# A nanobody against the helix and terminal strand of TusC

An isoleucine at the end of a helix marked the binding site on the target, the archaeal sulfurtransferase complex subunit TusC. Just beyond it, a short loop led into the target's C-terminal strand. All structures and binding outcomes described here were predicted from modelled complexes, and none was measured.

Target sequence: MMDFTERKVLILVSNKPFGKITAAEGWRAAVGMFGMDHESQLLFIGDGVYGLMKDQDIVPIRMFKSTFESFDGIISASKKSLEERNIDASEIFEEVQILEEAEVAKTLIENEVIISF

Starting nanobody (VHH) sequence: QVQLVESGGALVQPGGSLRLSCAASGFISSIRSMRWYRQAPGKEREWVAGILIREGYISYEDSVKGRFTISRDDARNTVYLQMNSLKPEDTAVYYCAALAALPDDPAIFELYWGQGTQVTVSS

In silico complex, binder last:
């Protein structure tokens, strides 16, 4: 329908992961966007930030996370969401960019498609 | 859907000003953000500025920051782009866009576009 061939896609993860399939859905979608020649990035807000904890069973997400990073995909989290949940930066994956509210807002404005999990 | 109608494009001299308007109608409650894009001849469409409707957050592309101002009139469901200190490089078709939820899947948001309005900055 649109005249664009490539799109900037934001995978927005706001729900707490529960179960193996739910934990992987956002990561799989983000990887899938690169396979379709779209630019994608992941942003974790609200309860979604629990999906970034080092202390989790990583097996459901490991391959997707590794593949996403091999495409230089951007993984971001809301600083406010982490602080509200008493999660320190040392408790989440090192690759994650921690964003202030203004940066979260800019990310939400600059992407052409948002898919929420 | 969402329908968007831009107005206000014109020919102006360098250093001049214009105000663009974008009126939204239809399923406007589904709109997450309103944005301005522009497309110069021979170039790809680029983002210029945007506002998150609920949060009120506003962001600008670096080259227009300090010169362009986005504002809104909620009673009229209209967003404005005030463009000051216009340069020849600002010449483009300006498009209003709304990021709004799909009717059948509220987890997916895509852009809805207006028709565009021509802005020309020339001596």
């Amino acid at each position: 329908m649109m005249d664009f061939t490539e799109r900037k896609v934001l995978i927005l993860v706001s729900n707490k992961p529960f179960g193996k399939i739910t934990a992987a859905e956002g990561w799989r979608a983000a990887v899938g966007m690169f396979g379709m020649d779209h630019e994608s990035q992941l942003l974790f807000i609200g309860d979604g930030v629990y999906g970034l904890m080092k202390d989790q069973d990583i097996v459901p997400i490991r391959m997707f996370k590794s593949t996403f990073e091999s495409f230089d995909g951007i993984i971001s989290a809301s600083k406010k969401s982490l602080e509200e949940r008493n999660i320190d930066a040392s408790e989440i994956f090192e690759e994650v960019q921690i964003l202030e509210e203004a940066e979260v807002a800019k990310t939400l404005i600059e992407n052409e498609v948002i898919i929420s999990f | 859907q969402v329908q968007l109608v831009e107005s206000g494009g014109a020919l102006v001299q360098p250093g001049g000003s214009l105000r663009l308007s974008c009126a939204a109608s239809g399923f406007i409650s589904s709109i997450r953000s309103m944005r301005w894009y522009r497309q110069a001849p021979g170039k790809e469409r680029e983002w210029v500025a945007g506002i998150l409707i609920r949060e009120g957050y506003i962001s600008y592309e670096d080259s227009v920051k300090g010169r362009f101002t986005i504002s809104r009139d909620d009673a009229r469901n209209t967003v404005y782009l005030q463009m000051n200190s216009l340069k020849p490089e600002d010449t483009a078709v300006y498009y209003c866009a709304a990021l709004a939820a799909l009717p059948d899947d509220p987890a997916i948001f895509e852009l809805y576009w207006g028709q565009g309005t021509q802005v020309t900055v020339s001596s």

Residues were numbered sequentially along each chain, without an antibody numbering scheme. In the starting model, the helix isoleucine, target Ile109, lay against binder Arg35 in CDR1, Trp47 in the framework and Leu52 in CDR2. The binder's CDR3 ran alongside target residues Glu112 to Ser116. Each trial was built on the best design so far, called the working design, and compared with it.

## CDR3 and the edges of the site

Trial 1. Introduced into the binder's CDR3, p.Ala107Asn improved the predicted affinity. Both alanine and asparagine rested against target Ser116 and shared a main-chain hydrogen bond with it, so the contacts did not explain the gain. A polar amide may simply have suited the neighbourhood of a serine better than a methyl group did. The swap was carried forward.

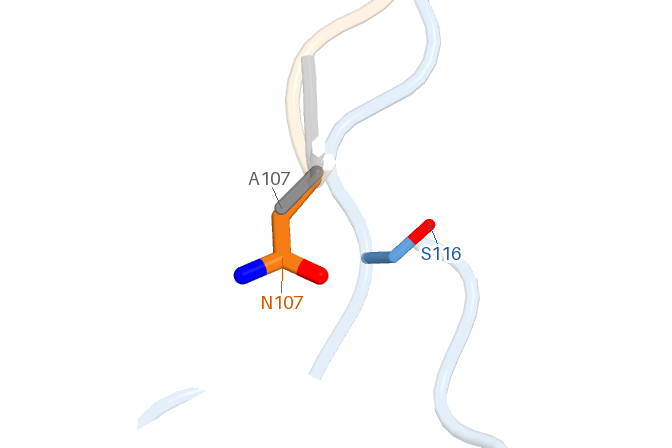
The p.Ala107Asn swap beside target Ser116, with the old side chain in gray, the new one in orange and the target in blue. In every panel, a dashed line is a polar contact in that particular model; some don't hold up in repeat predictions, and the text doesn't count them.

Trial 2. As far as predicted binding went, the pair p.Ile58Thr and p.Leu111Pro was beneficial. In CDR2, Ile58 had made no lasting contact, whereas threonine grazed target Ile109. In CDR3, Leu111 had packed against target Glu112, while proline only brushed that residue and target Arg7. Proline can stiffen a loop and threonine makes a surface more polar, but neither swap was tested alone. Both entered the working design.

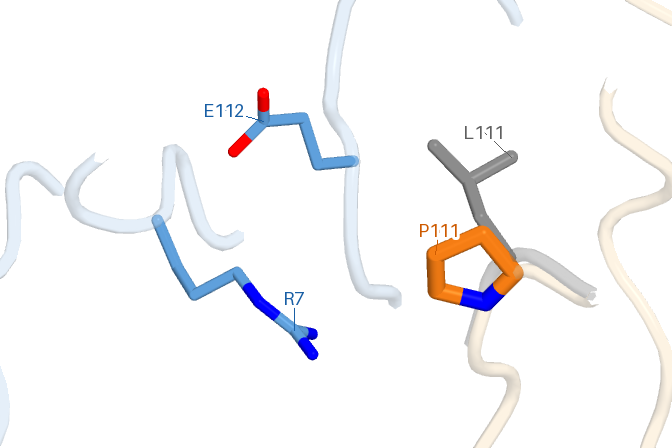
The p.Leu111Pro swap with target Arg7 and Glu112.

Trial 3. The swap set p.Ile28Thr and p.Pro111Leu roughly matched the working design in predicted binding. Binder position 28, in CDR1, had no steady hold on the target with either residue, and leucine at 111 recovered its packing against target Glu112. This suggested that the previous gain owed more to binder Thr58 than to the proline, although the accompanying swap left room for doubt. Neither swap was kept.

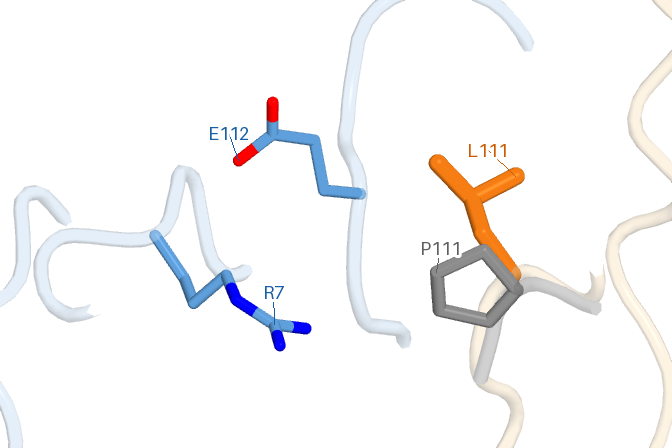
The p.Pro111Leu swap near target Arg7 and Glu112.

## CDR2 and the target helix

Trial 4. Placed in CDR2, p.Leu52Val severely compromised the predicted affinity. Leucine had spanned Ala105, Leu108 and Ile109, a hydrophobic patch on the target helix. Valine retained Ala105 and Ile109 but lost Leu108. Both side chains are nonpolar, so the likely cause was shape: valine is one carbon shorter and branches closer to the backbone, limiting its reach. The binder kept Leu52.

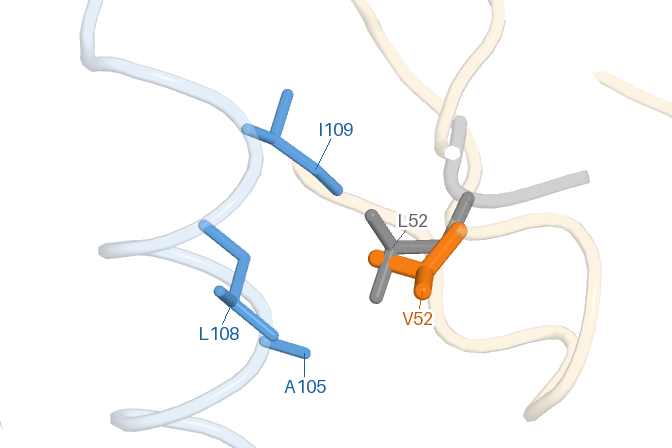
The p.Leu52Val swap with target Ala105, Leu108 and Ile109.

Trial 5. For modelled binding, p.Leu52Val together with p.Thr58Val was strongly detrimental. Binder Val52 now packed against target Ile109 alone, and Val58 skimmed that residue much as threonine had. Binder Tyr57 gained a hydrogen bond to target Glu101, while binder Ser59 lost its packing against target Lys106. The new bond apparently could not offset poorer coverage of the helix, and the pair was dropped.

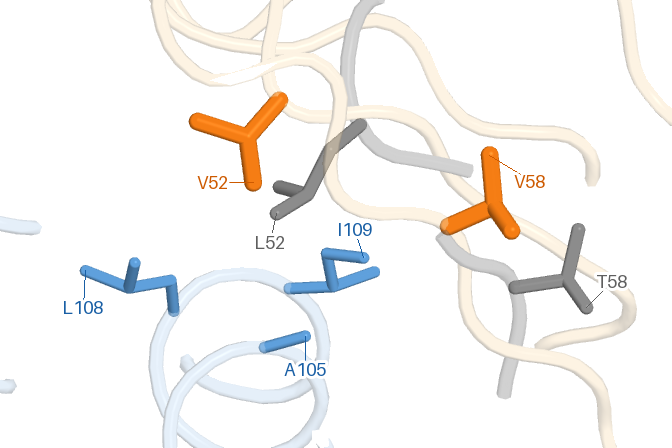
The p.Leu52Val and p.Thr58Val swaps beside target Ala105, Leu108 and Ile109.

Trial 6. The combination of p.Leu52Phe and p.Ile108Val fell far below the working design in the predictions. Phenylalanine reached target Leu108 but gave up Ala105 and Ile109. Packing also disappeared between binder Trp47 and target Glu110, and between binder Ser59 and target Lys106. In CDR3, Val108 settled against target Ile115, which isoleucine had only brushed in the working design. A rigid ring probably fitted the helix less well than leucine, though the two effects were not separated. Neither swap was retained.

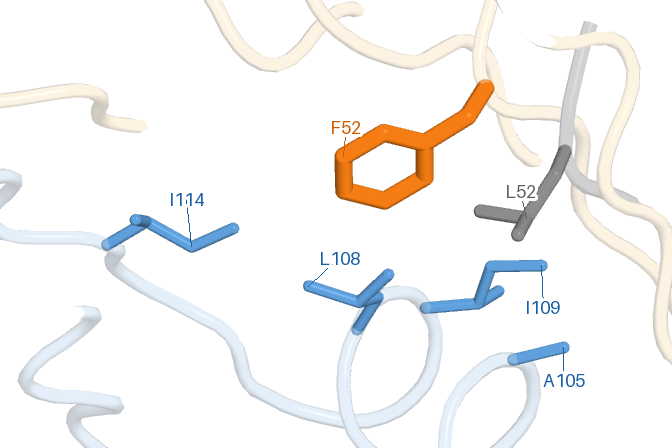
The p.Leu52Phe swap among target Ala105, Leu108, Ile109 and Ile114.

Trial 7. Introduced together, p.Gly50Val and p.Pro111Asn gave a much lower predicted affinity. Binder Gly50, in CDR2, had lightly touched target Ile109, and Pro111 had grazed target Arg7 and Glu112. The variant could not be placed reliably on the target, so its contacts were unknown. Because position 111 had already accepted two different residues, crowding where glycine had been seemed the likelier cause. The working design stood.

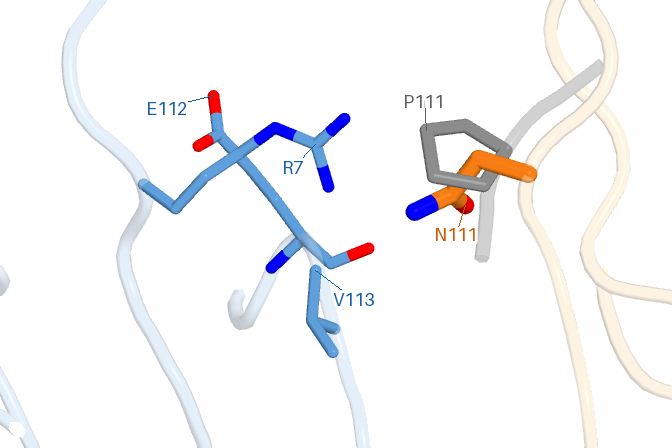
The p.Pro111Asn swap laid onto the earlier design's pose, with target Arg7, Glu112 and Val113.

Trial 8. In terms of computed binding, p.Gly50Asn with p.Leu99Ile was highly detrimental. Binder Leu99, in CDR3, had packed against target Ile114, but no dependable complex emerged to show what isoleucine did there. A polar replacement for Gly50 had now fared as poorly as a nonpolar one, consistent with a shortage of room near target Ile109. The altered branching at position 99 could also have contributed. Both swaps were discarded.

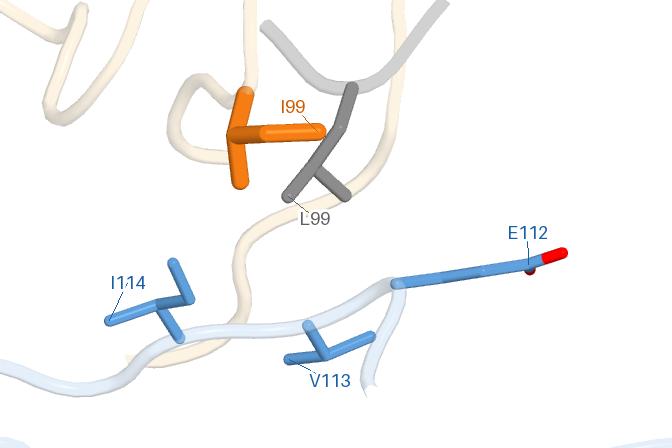
The p.Leu99Ile swap with target Glu112, Val113 and Ile114.

Trial 9. The swap set p.Arg32Asn and p.Tyr57Ala outperformed the working design in predicted binding. In CDR1, Arg32 had made glancing contacts with target Leu12, Leu108 and Ile114, of which asparagine kept only the last. In CDR2, Tyr57 had packed against target Ala105, whereas alanine just brushed Ala105 and Ile109. Binder Trp47 gained packing against target Lys106.

Trimming two bulky residues may have let the binder settle against the helix, and removing a charge from nonpolar surroundings may have helped. The credit could not be divided, and both swaps were carried forward.

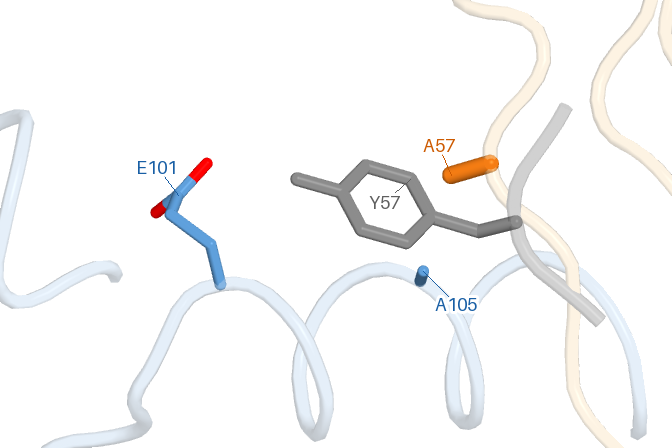
The p.Tyr57Ala swap near target Glu101 and Ala105.

## The helix end and the strand edge

Trial 10. Built into the binder, p.Gly50Ala and p.Asn107Glu sharply reduced the expected affinity. In the working design, binder Asn107 by now made further hydrogen bonds to target Ser116 besides the main-chain pairing. The variant had no trustworthy binding orientation. Even a methyl group at position 50 may have crowded target Ile109, or glutamate, whose charged side chain cannot donate a hydrogen bond, may have suited Ser116 poorly. Neither was adopted.

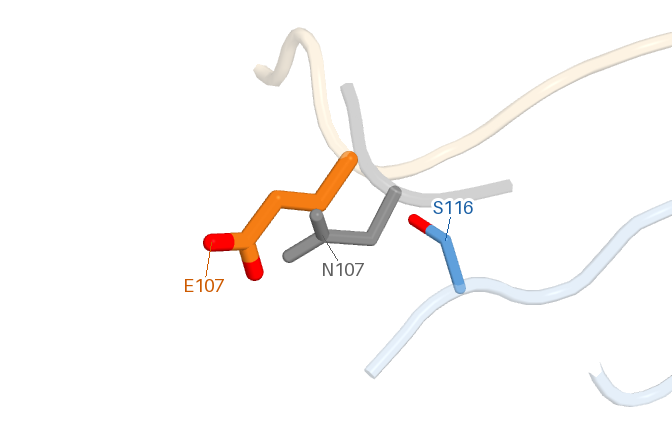
The p.Asn107Glu swap superimposed on the earlier design's pose, beside target Ser116.

Trial 11. As far as predicted binding went, p.Arg35Met with p.Glu110Tyr was very damaging. Binder Arg35 had rested on target Ile109 and hydrogen-bonded to the backbone of target Leu108, Ile109 and Asn111. Binder Glu110 had formed a salt bridge with target Arg7 and packed against Val113.

No reliable pose was obtained. A helix's C-terminal end exposes carbonyl oxygens that suit arginine's positive, hydrogen-donating tip, and methionine offers no equivalent. Tyrosine likewise could not preserve the salt bridge, so either loss might have mattered. The pair was set aside.

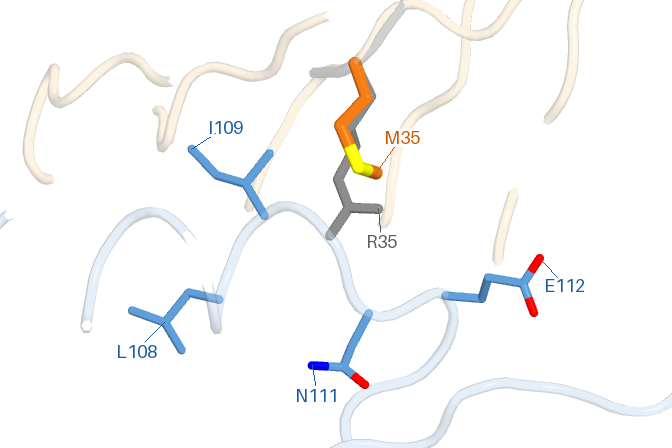
The p.Arg35Met swap on the earlier design's pose, with target Leu108, Ile109, Asn111 and Glu112.

Trial 12. The set p.Asn32Leu and p.Phe109Gly ranked far beneath the working design in predicted binding. Binder Asn32 had only grazed target Ile114, but Phe109 had both packed against it and paired with its backbone. The variant's placement was too uncertain to assign contacts. Glycine removed the ring and added flexibility, plausibly loosening CDR3 from the strand, although an effect of Leu32 was not excluded. Neither swap was kept.

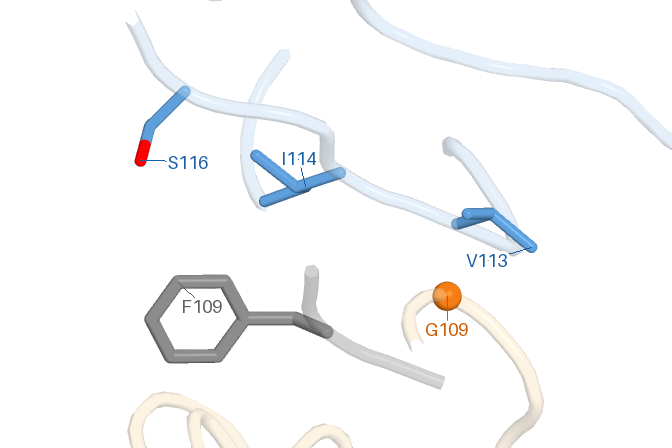
The p.Phe109Gly swap laid onto the earlier design's pose, with target Val113, Ile114 and Ser116.

Trial 13. Introduced into CDR3, p.Asn107Ser and p.Pro111Leu left the predicted affinity about the same. Serine kept the backbone hydrogen bonds to target Ser116 but lacked the one from asparagine's side chain. Leucine packed against target Glu112, where proline had skimmed Glu112 and Val113, and binder Trp47 lost its packing on target Lys106. These changes were apparently minor or cancelled out. The working design was unchanged.

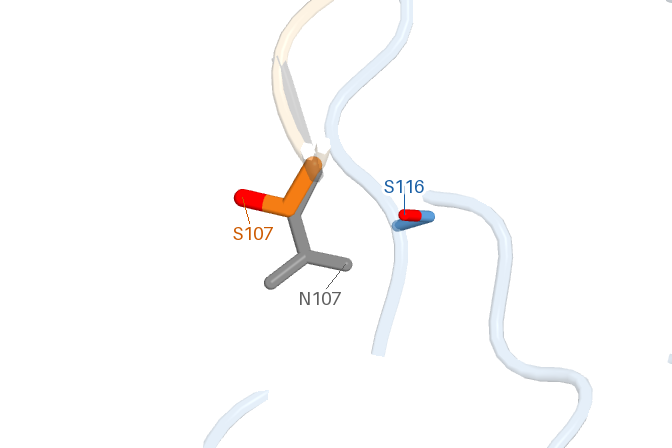
The p.Asn107Ser swap beside target Ser116.

Trial 14. For computed binding, p.Arg35Phe with p.Phe109Tyr was strongly detrimental. The variant gave no credible complex to inspect. Phenylalanine at binder position 35 had no side-chain donors for the target's helix end, while tyrosine at 109 added a hydroxyl to a ring that had lain against nonpolar target Ile114. Either change could have been costly, and both were dropped.

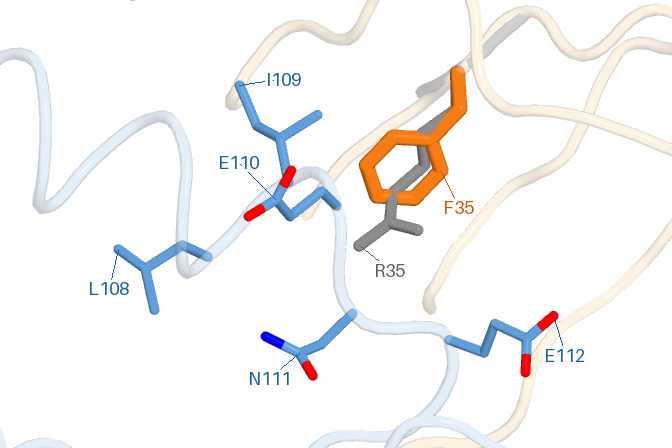
The p.Arg35Phe swap on the earlier design's pose, with target residues Leu108 through Glu112.

Trial 15. The pair p.Arg35Tyr and p.Pro111Ala was predicted to underperform the working design by a wide margin. Again the binder could not be positioned with confidence. Its Pro111 had made only faint contacts with target Glu112 and Val113, so suspicion fell mainly on position 35. A neutral tyrosine hydroxyl was unlikely to reproduce arginine's spread of bonds to the target backbone. Neither swap went forward.

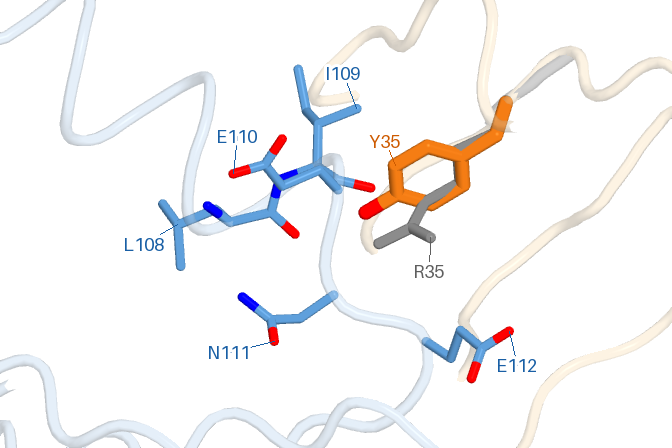
The p.Arg35Tyr swap superimposed on the earlier design's pose, with target residues Leu108 through Glu112.

Trial 16. Placed in the binder, p.Ile28Thr and p.Glu110Arg roughly conserved the predicted affinity. Position 28 again made no lasting contact. Arginine at binder position 110 lost the salt bridge to target Arg7 and the packing against Val113, and merely brushed target Glu112. Tolerance of a charge reversal suggested that the bridge contributed little overall, and pointed to Arg35 as the larger loss in trial 11. The working design stayed as it was.

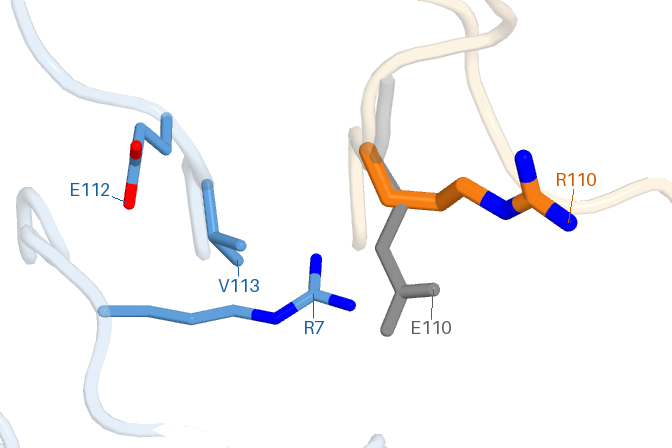
The p.Glu110Arg swap with target Arg7, Glu112 and Val113.

Trial 17. Where modelled binding was concerned, p.Arg35Phe with p.Asn107Trp was severely detrimental. No pose was certain enough to reveal new contacts. Removing arginine's bonds to the target's helix end again accompanied a steep fall, although bulky tryptophan might also have disturbed the pairing with target Ser116. Both swaps were discarded.

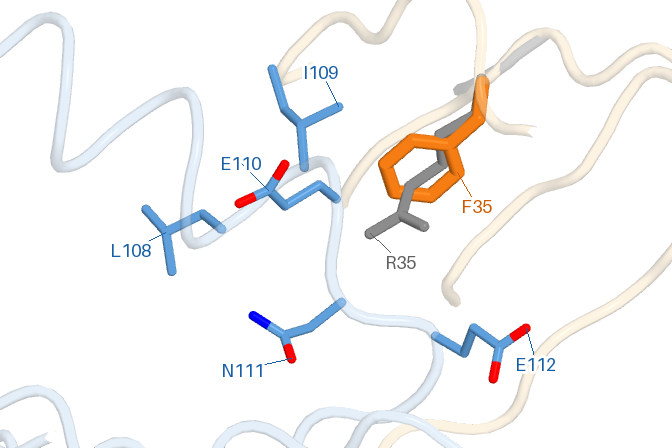
The p.Arg35Phe swap laid onto the earlier design's pose, beside target residues Leu108 through Glu112.

## Nonpolar surfaces of the strand and helix

Trial 18. The single swap p.Phe109Val stood far below the working design in predicted binding. Valine still packed against target Ile114 and kept the main-chain hydrogen bond, but its neighbours changed. Binder Asn107 traded its additional hydrogen bonds to target Ser116 for simple packing, and binder Ile108 lost its packing against target Ile115. The larger ring therefore seemed to help seat this whole stretch of CDR3 along the strand. Phe109 was retained.

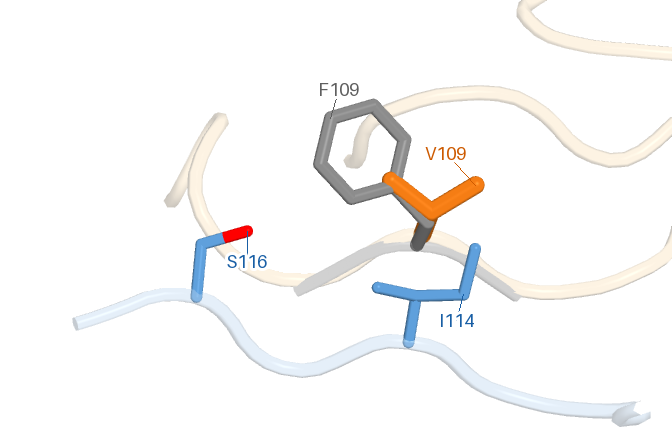
The p.Phe109Val swap with target Ile114 and Ser116.

Trial 19. Introduced alone, p.Leu52Lys greatly compromised the predicted affinity. Leucine had covered target Ala105, Leu108 and Ile109, and the lysine variant found no convincing pose. Lysine had ample length, but burying its charge against this nonpolar patch would probably have been costly. The swap was not kept.

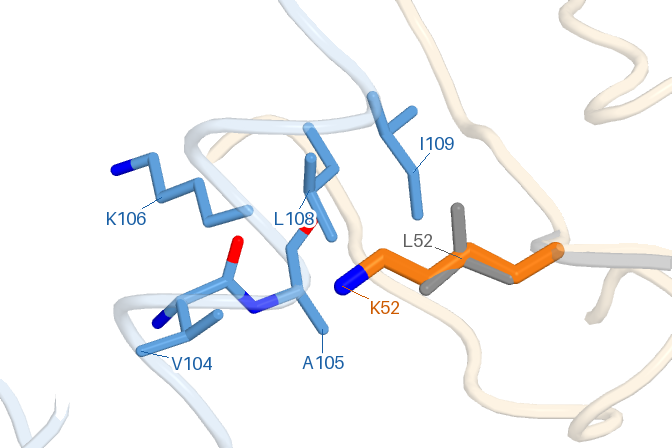
The p.Leu52Lys swap on the earlier design's pose, with target Val104, Ala105, Lys106, Leu108 and Ile109.

## The whole interface

The best design overall came from trial 9 and carried p.Arg32Asn, p.Tyr57Ala, p.Ile58Thr, p.Ala107Asn and p.Leu111Pro. Its predicted binding was far better than that of the starting nanobody, and its interface was modelled with confidence.

Final sequence: QVQLVESGGALVQPGGSLRLSCAASGFISSINSMRWYRQAPGKEREWVAGILIREGATSYEDSVKGRFTISRDDARNTVYLQMNSLKPEDTAVYYCAALAALPDDPNIFEPYWGQGTQVTVSS

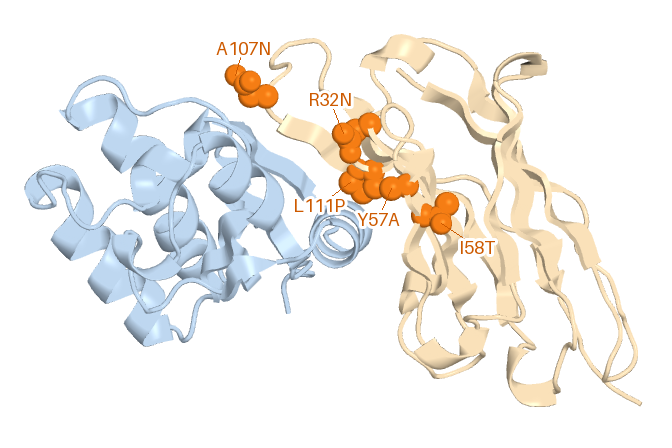
The whole final complex, with the target in pale blue, the binder in pale orange and side chains that differ from the start as orange spheres.

Against the target helix, the predictions favored leucine at binder position 52, covering target Ala105, Leu108 and Ile109 together, with binder Trp47 and Ser59 packed alongside. They also favored arginine at 35 to bond to the backbone at the helix end, and glycine at 50, probably to leave room for target Ile109. The evidence for those two positions was consistent but came entirely from paired swaps.

Along the target strand, the predictions favored main-chain pairing with Ile114 and Ser116, supported by phenylalanine at binder position 109 and a small polar residue, asparagine or serine, at 107. Binder Leu99 and Ile108 added nonpolar packing. Smaller residues at 32 and 57 were favored as a pair, as was Thr58 with Pro111, while binder positions 28, 110 and 111 tolerated some variation.

The changes to avoid, on these predictions, were a shorter, aromatic or charged residue at binder position 52, an added side chain at 50, an uncharged replacement for Arg35, and loss of the ring at 109.